A protein surface that mixes charged and oily side chains poses an awkward chemical problem: a partner must displace water from the oily groups without leaving the charged ones buried and unpaired. The head-to-tail stopper of Acadianvirus presented such a site, here to a nanobody. All structures and binding outcomes described were computational predictions, and none was measured at the bench.

Target sequence: MKWHRDANGVYTSGPFTVQHHAHAGGFWTADGPHVKACSWPTKRQAQIDAGQAASARAADPNVTPVVGDVVMVSGTRRGQITAIMRGDREPLYCIVFARGRKLCLFRREIEVIVP

Starting nanobody: QVQLQESGGGLVQAGGSLRLSCAASGGDVEDYIMAWFRQAPGKAREFAAGIRPLGITTDYEDSVKGRFTISRDNAKNTMYLQMNSLKPEDTAVYYCAAIDTRYYGSGRDEKDYDYWGKGTQVTVSS

Co-folded model of the target and the binder:
């Protein structure tokens, strides 16, 4: 699971965030789909919590994707969901790939993976 | 601006095969929804086969299912229609068509397609 630190010191991976809270002696939280609402003493413990949620989501072929999810398409192309749109009969997931290429695909055309 | 050019049409005996090609120029169509429509003499133009971006999913009108195969070669910016077990009722002008990736419909309605080729004649004799 790949983590990126932003300008505000918040760590992100797909739809997940890990951040420090300075009050009450300092603690770390993870946020994202299926993440438990827990406080952790360390960044690593919060990242492990988010990683467990990410693994559970990737193991479920019927999981409902969210904006921020990292996906595999055609078994070879990795992208990230940036928007979810209504189609005629089913949602379309708008995905950004390398070099800024974009596609809007159906649920059956994507596989949610660990970020 | 994308431009589409069909080729591979012609005269063939019933039971025979043809492969149609649709070469795209003026832009990369890898990410487009593409389709073949056909218009038989005296009839409205109808959907025959469609292919979604990257070739992931294909769709066929019932009358051609099992006999026609749509495919694309994104490296050559070209879509194909392999037509097997041809019947006289397959006689038509075949058009390739394309829509960009912002499309939200089924891909079967000709009114949704932005780019069209000029068509290629397929004639199946008895």
């Amino acid at each position: 699971m790949k983590w990126h630190r932003d300008a505000n010191g918040v760590y992100t991976s797909g739809p997940f965030t890990v951040q420090h809270h300075a009050h009450a002696g300092g603690f770390w939280t993870a946020d994202g789909p299926h993440v438990k609402a827990c406080s952790w003493p360390t960044k690593r413990q919060a990242q492990i919590d988010a990683g467990q949620a990410a693994s559970a989501r990737a193991a479920d072929p019927n999981v409902t994707p969210v904006v921020g999810d990292v996906v595999m398409v055609s078994g070879t192309r990795r992208g990230q969901i940036t928007a979810i749109m209504r189609g005629d009969r089913e949602p379309l997931y708008c995905i950004v790939f390398a070099r800024g290429r974009k596609l809007c695909l159906f649920r059956r055309e994507i596989e949610v993976i660990v970020p | 601006q994308v431009q589409l050019q069909e080729s591979g049409g012609g005269l063939v005996q019933a039971g025979g095969s043809l492969r149609l090609s649709c070469a795209a120029s003026g832009g990369d169509v890898e990410d487009y929804i593409m389709a073949w429509f056909r218009q038989a003499p005296g009839k409205a133009r109808e959907f025959a086969a469609g292919i979604r971006p990257l070739g992931i999913t294909t769709d066929y009108e019932d009358s051609v299912k099992g006999r026609f195969t749509i495919s694309r070669d994104n490296a050559k910016n070209t879509m194909y229609l392999q037509m097997n077990s041809l019947k006289p009722e397959d006689t038509a002008v075949y058009y390739c068509a394309a829509i960009d990736t912002r499309y939200y419909g089924s891909g079967r309605d000709e009114k949704d397609y932005d780019y069209w080729g000029k068509g290629t004649q397929v004639t199946v004799s008895s």

Residues were numbered sequentially along each chain, with no antibody scheme. Each candidate was made by mutating the current lead, meaning the best design so far, and was compared with it. The first lead was the starting nanobody, which could not be placed reliably on the target.

## Candidate 1: R52K and L54I

What R52K and L54I did together was reduce predicted binding. Both mutations lay in CDR2, the nanobody's second binding loop, and were conservative, one keeping a positive charge and the other a branched hydrocarbon. Neither design had a dependable pose, so contacts could not explain the loss, nor could it be assigned to either mutation.

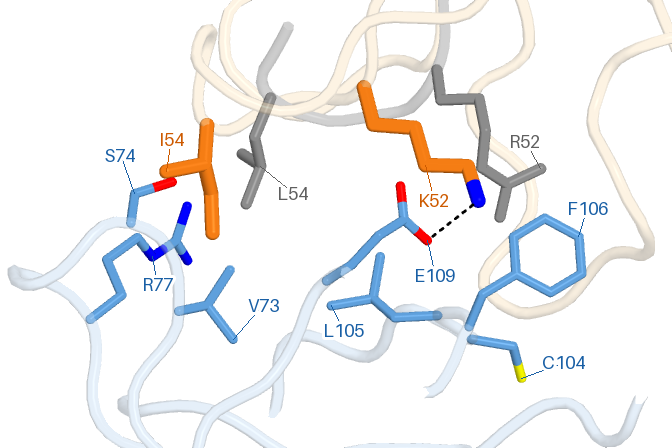
R52K and L54I, with old side chains in gray, new ones in orange and target residues, including V73, R77, F106 and E109, in blue. Here and below, any dashes link polar atoms that lie close in one sampled model; the text counts only contacts that most of the models share.

## Candidate 2: E30D

Binding was examined next for E30D, in CDR1, and the prediction was a loss relative to the current lead. Aspartate kept the negative charge on a side chain one carbon shorter. The nanobody's placement remained uncertain, leaving the cause unknown.

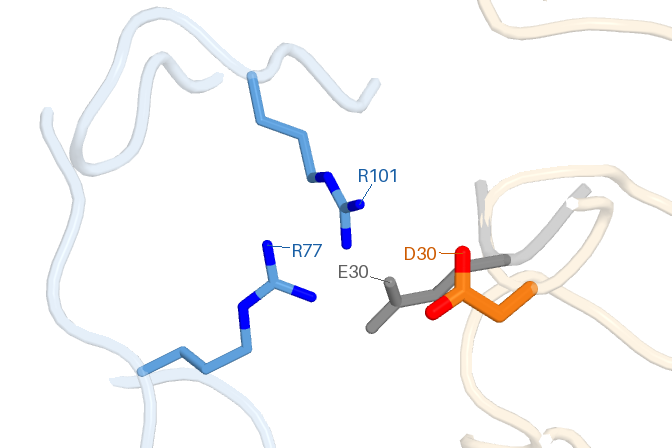
E30D, shown with target residues R77 and R101.

## Candidate 3: R52G

Compared with the current lead, R52G produced looser predicted binding. It removed the CDR2 side chain altogether, and again no trustworthy interface emerged to interpret. The starting nanobody remained the lead.

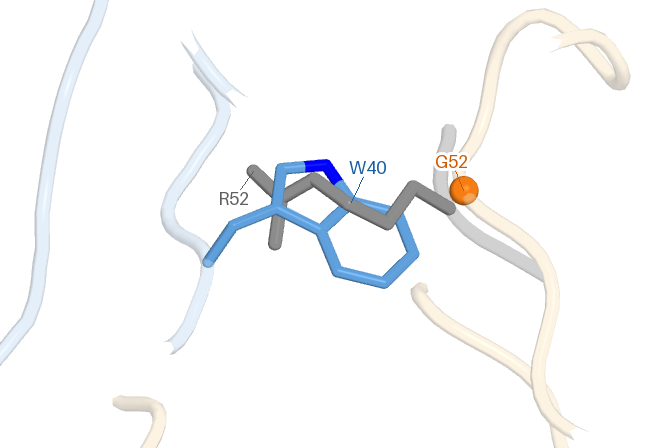
R52G with target residue W40, the old binder laid onto the new pose.

## Candidate 4: T101G

In the modelled complex, T101G in CDR3 was an affinity-enhancing mutation. The previously unplaced nanobody now adopted a defined pose, in which the backbone of G101 hydrogen-bonded to the backbone of C104 in a target strand. Glycine has no side chain and allows unusual backbone angles, and either property may have let the two main chains meet. T101G was carried forward.

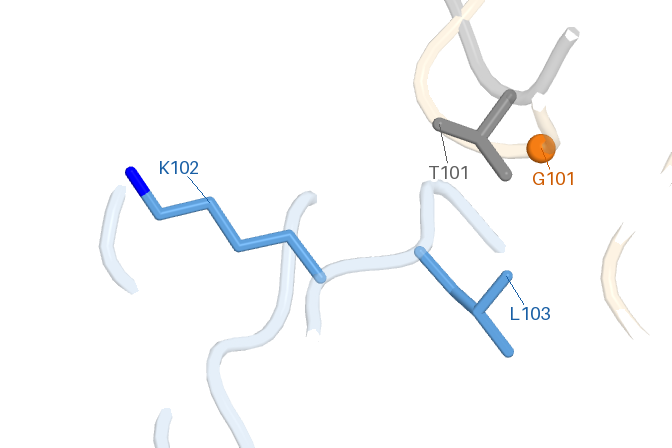
T101G, shown with target residues K102 and L103.

## Candidate 5: I99T

I99T essentially left predicted binding as it was. Neither residue at this CDR3 position kept steady contact with the target. Elsewhere, binder E30 and R52 gained salt bridges to target R77 and E109, respectively, while binder L54 lost its packing against target V73, L105 and E109. These shifts may have offset one another, and the mutation was not kept.

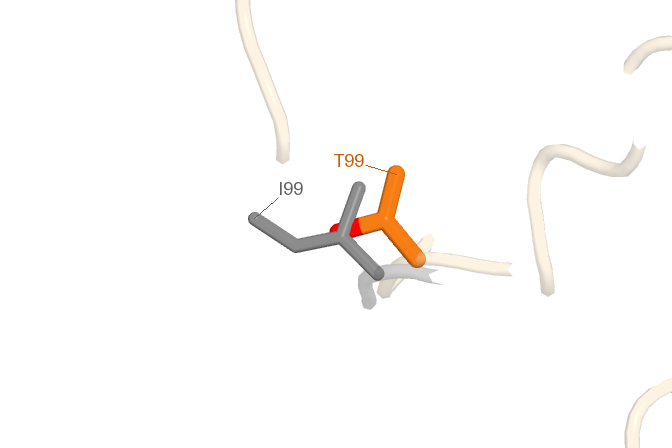
I99T, with no target residue near enough to be drawn.

## Candidate 6: R52Y

For R52Y, the computed result was a large loss of binding. In the current lead, binder R52 hydrogen-bonded to the backbone of target C104 and lay against target F106. With tyrosine, the pose became unreliable. An aromatic ring might have seemed a fair partner for phenylalanine, but it apparently could not replace arginine's long, flexible hydrogen-bond donor.

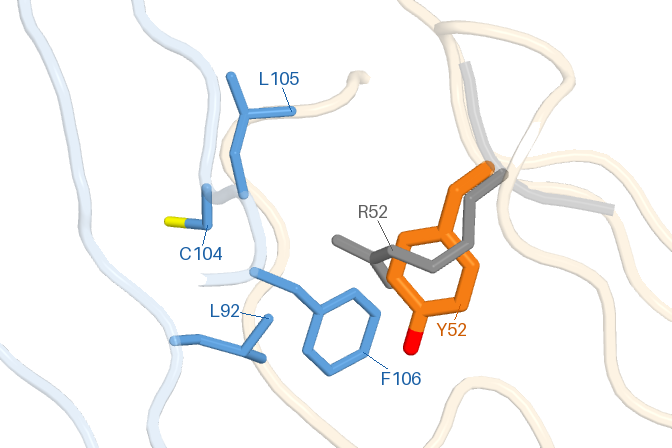
R52Y, shown with target residues L92, C104, L105 and F106.

## Candidate 7: G101S

G101S gave looser predicted binding than the current lead. Where glycine had bonded to the backbone of target C104, serine yielded no settled pose. Serine has the same backbone bonding groups, so even its small side chain probably crowded the approach or disfavored the loop's shape.

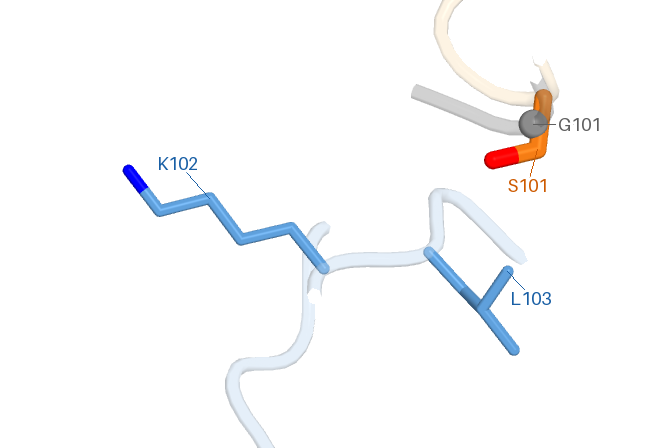
G101S, shown with target residues K102 and L103.

## Candidate 8: R52E

R52E was predicted to be a strongly affinity-reducing mutation. Arginine's contacts with target C104 and F106 gave way to an uncertain placement. Glutamate could not donate the same hydrogen bond, and its negative charge may also have been repelled by nearby target E109.

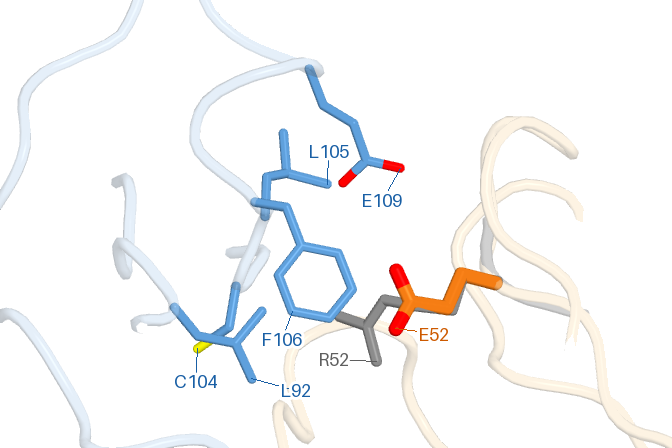
R52E laid onto the earlier design's pose, with target residues L92, C104, L105, F106 and E109.

## Candidate 9: Y104V

The effect of Y104V was to boost predicted binding. The binder's CDR3 tyrosine had rested against target M85, whereas valine touched target M85, L92 and C104. The compact hydrocarbon seemingly fitted this nonpolar patch better than the larger ring had. Y104V joined T101G in the current lead.

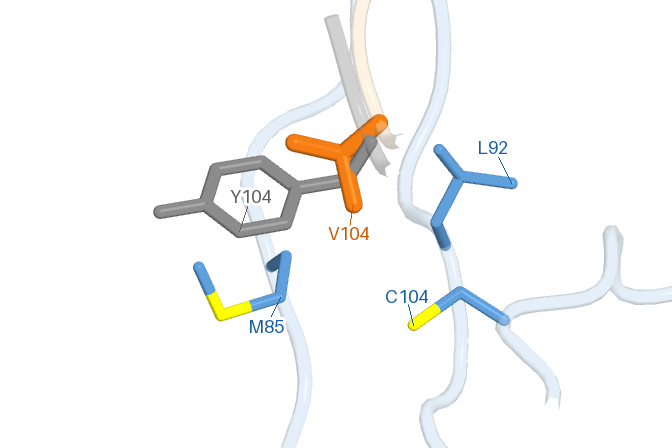
Y104V, shown with target residues M85, L92 and C104.

## Candidate 10: R102T

When R102T was examined, the result was a predicted gain in binding. This CDR3 arginine had lain against target K102, and threonine kept that contact while also reaching target C104. Removing a positive charge beside a lysine plausibly eased repulsion, and the shorter side chain may have sat more comfortably along the strand. The mutation was retained.

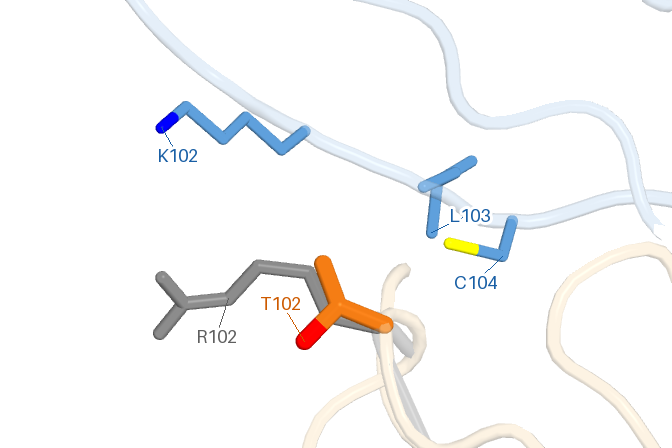
R102T, shown with target residues K102, L103 and C104.

## Candidate 11: E30Y and G101N

Together, E30Y and G101N produced far looser predicted binding than the current lead. Binder E30 had only grazed target R77, while G101 had made the backbone bond to target C104. The double mutant could not be placed with confidence. The earlier serine result cast suspicion on G101N, but neither mutation was tested alone.

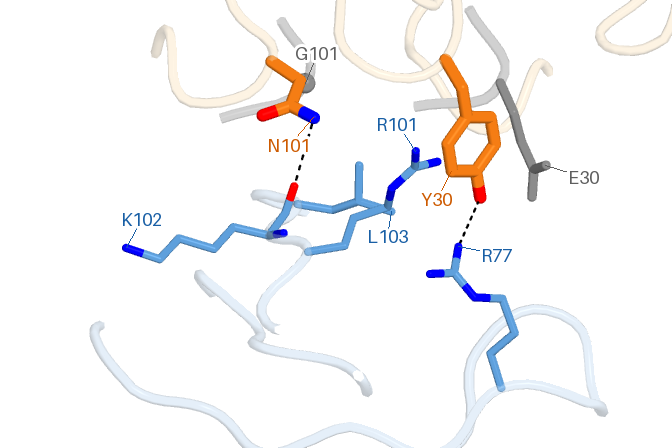
G101N and E30Y, shown with target residues R77, R101, K102 and L103.

## Candidate 12: S106H

In the computed complex, S106H was roughly affinity-neutral. Serine at this CDR3 position touched D88 in a target loop, and histidine did the same. The added ring found no new partner, and the lead kept its serine.

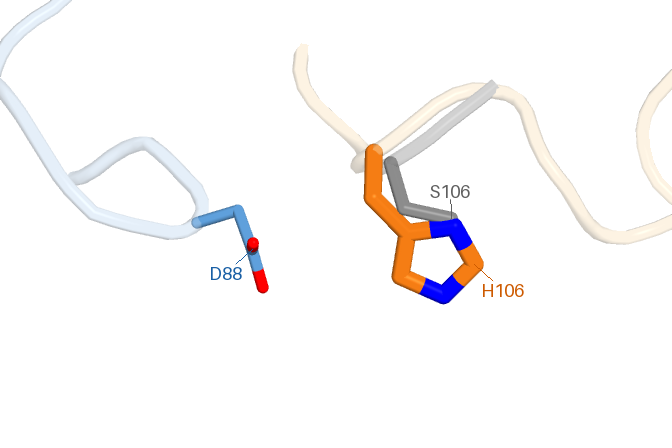
S106H, shown with target residue D88.

## Candidate 13: G101F

What G101F did was sharply reduce predicted binding. The defined pose, with its backbone bond to target C104, disappeared. Threonine, serine and now phenylalanine had all fared worse than glycine, suggesting that this close approach left little room for any side chain.

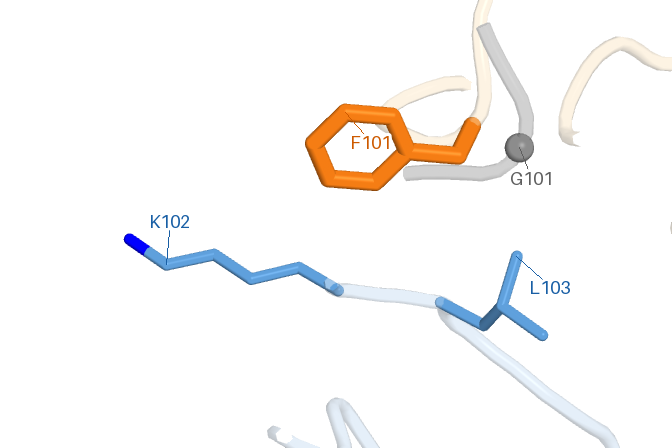
G101F, shown with target residues K102 and L103.

## Candidate 14: D31W and S106Y

For D31W combined with S106Y, the prediction was a gain in binding over the current lead. In CDR1, D31 had formed salt bridges with target R77 and R101 and touched target L103. Tryptophan gave up the bridges but packed against all of those residues and target F97, its broad ring plausibly suiting both the flat arginine groups and their oily neighbors. In CDR3, Y106 traded serine's contact with target D88 for packing against target R89, E90 and F106, plus a hydrogen bond to E90.

Elsewhere, binder D28 and E30 took up salt bridges with target R101 and R77, respectively, so both arginines stayed paired. Binder R52 gained packing against target E109, while binder L54 lost contact with target L105 and E109, and binder T57 with target F106. Both mutations were carried forward, although their contributions could not be separated.

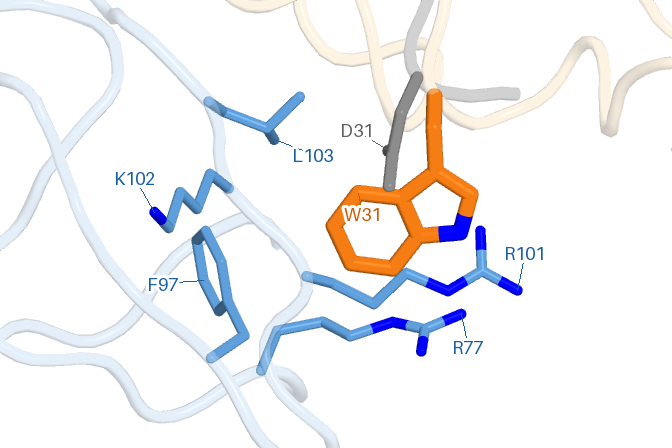
D31W, shown with target residues R77, F97, R101, K102 and L103.

## Candidate 15: R52V

Set against the current lead, R52V produced much looser predicted binding. Valine still touched target F106 and E109 but lacked arginine's hydrogen bond to the target C104 backbone and its salt bridge with E109. The rest of CDR2 shifted too: L54 gained contacts with target S74 and F97, and T57 with target E109, while I56 lost target V73, L105 and E109. Since packing at position 52 survived, the missing polar bonds were a likely cause, perhaps compounded by this rearrangement. The mutation was dropped.

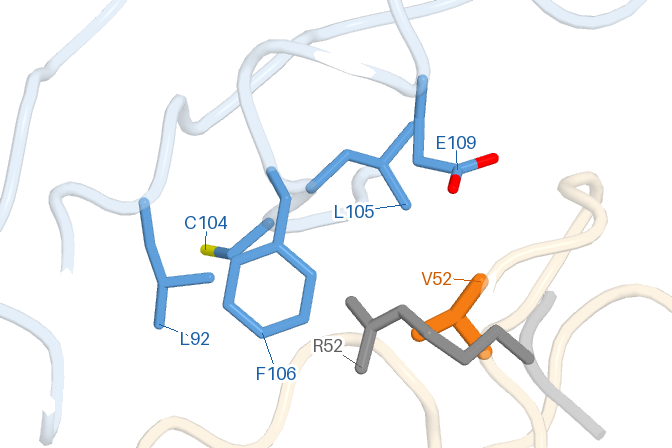
R52V, shown with target residues L92, C104, L105, F106 and E109.

## The final design and the site's preferences

Candidate 14 was the best design overall. It carried D31W, T101G, R102T, Y104V and S106Y, had a confidently modelled interface, and was predicted to bind far better than the starting nanobody.

Final sequence: QVQLQESGGGLVQAGGSLRLSCAASGGDVEWYIMAWFRQAPGKAREFAAGIRPLGITTDYEDSVKGRFTISRDNAKNTMYLQMNSLKPEDTAVYYCAAIDGTYVGYGRDEKDYDYWGKGTQVTVSS

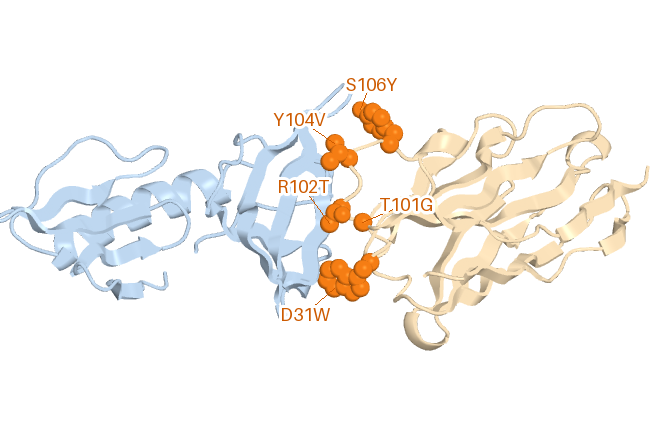
The whole final complex, with the target in pale blue, the binder in pale orange and side chains that differ from the start as orange spheres.

Above all, the predictions favored a binder that engaged the backbone of target C104, through glycine at position 101 and arginine at position 52, the latter also meeting target F106 and E109. Beside these anchors they favored compact side chains: valine at binder position 104 against target M85 and C104, and uncharged threonine at 102, which finally lay against target K102 and L103.

Farther out, tryptophan at binder position 31 and tyrosine at 106 were favored as a pair, with acidic binder D28 and E30 matching target R101 and R77. Binder P53, L54 and I56 covered the nonpolar patch of target V73, L103 and L105, and binder T57 hydrogen-bonded to target E109, although none of these was varied alone. The mutations to avoid, on these predictions, were those that added a side chain at binder position 101 or replaced the arginine at 52.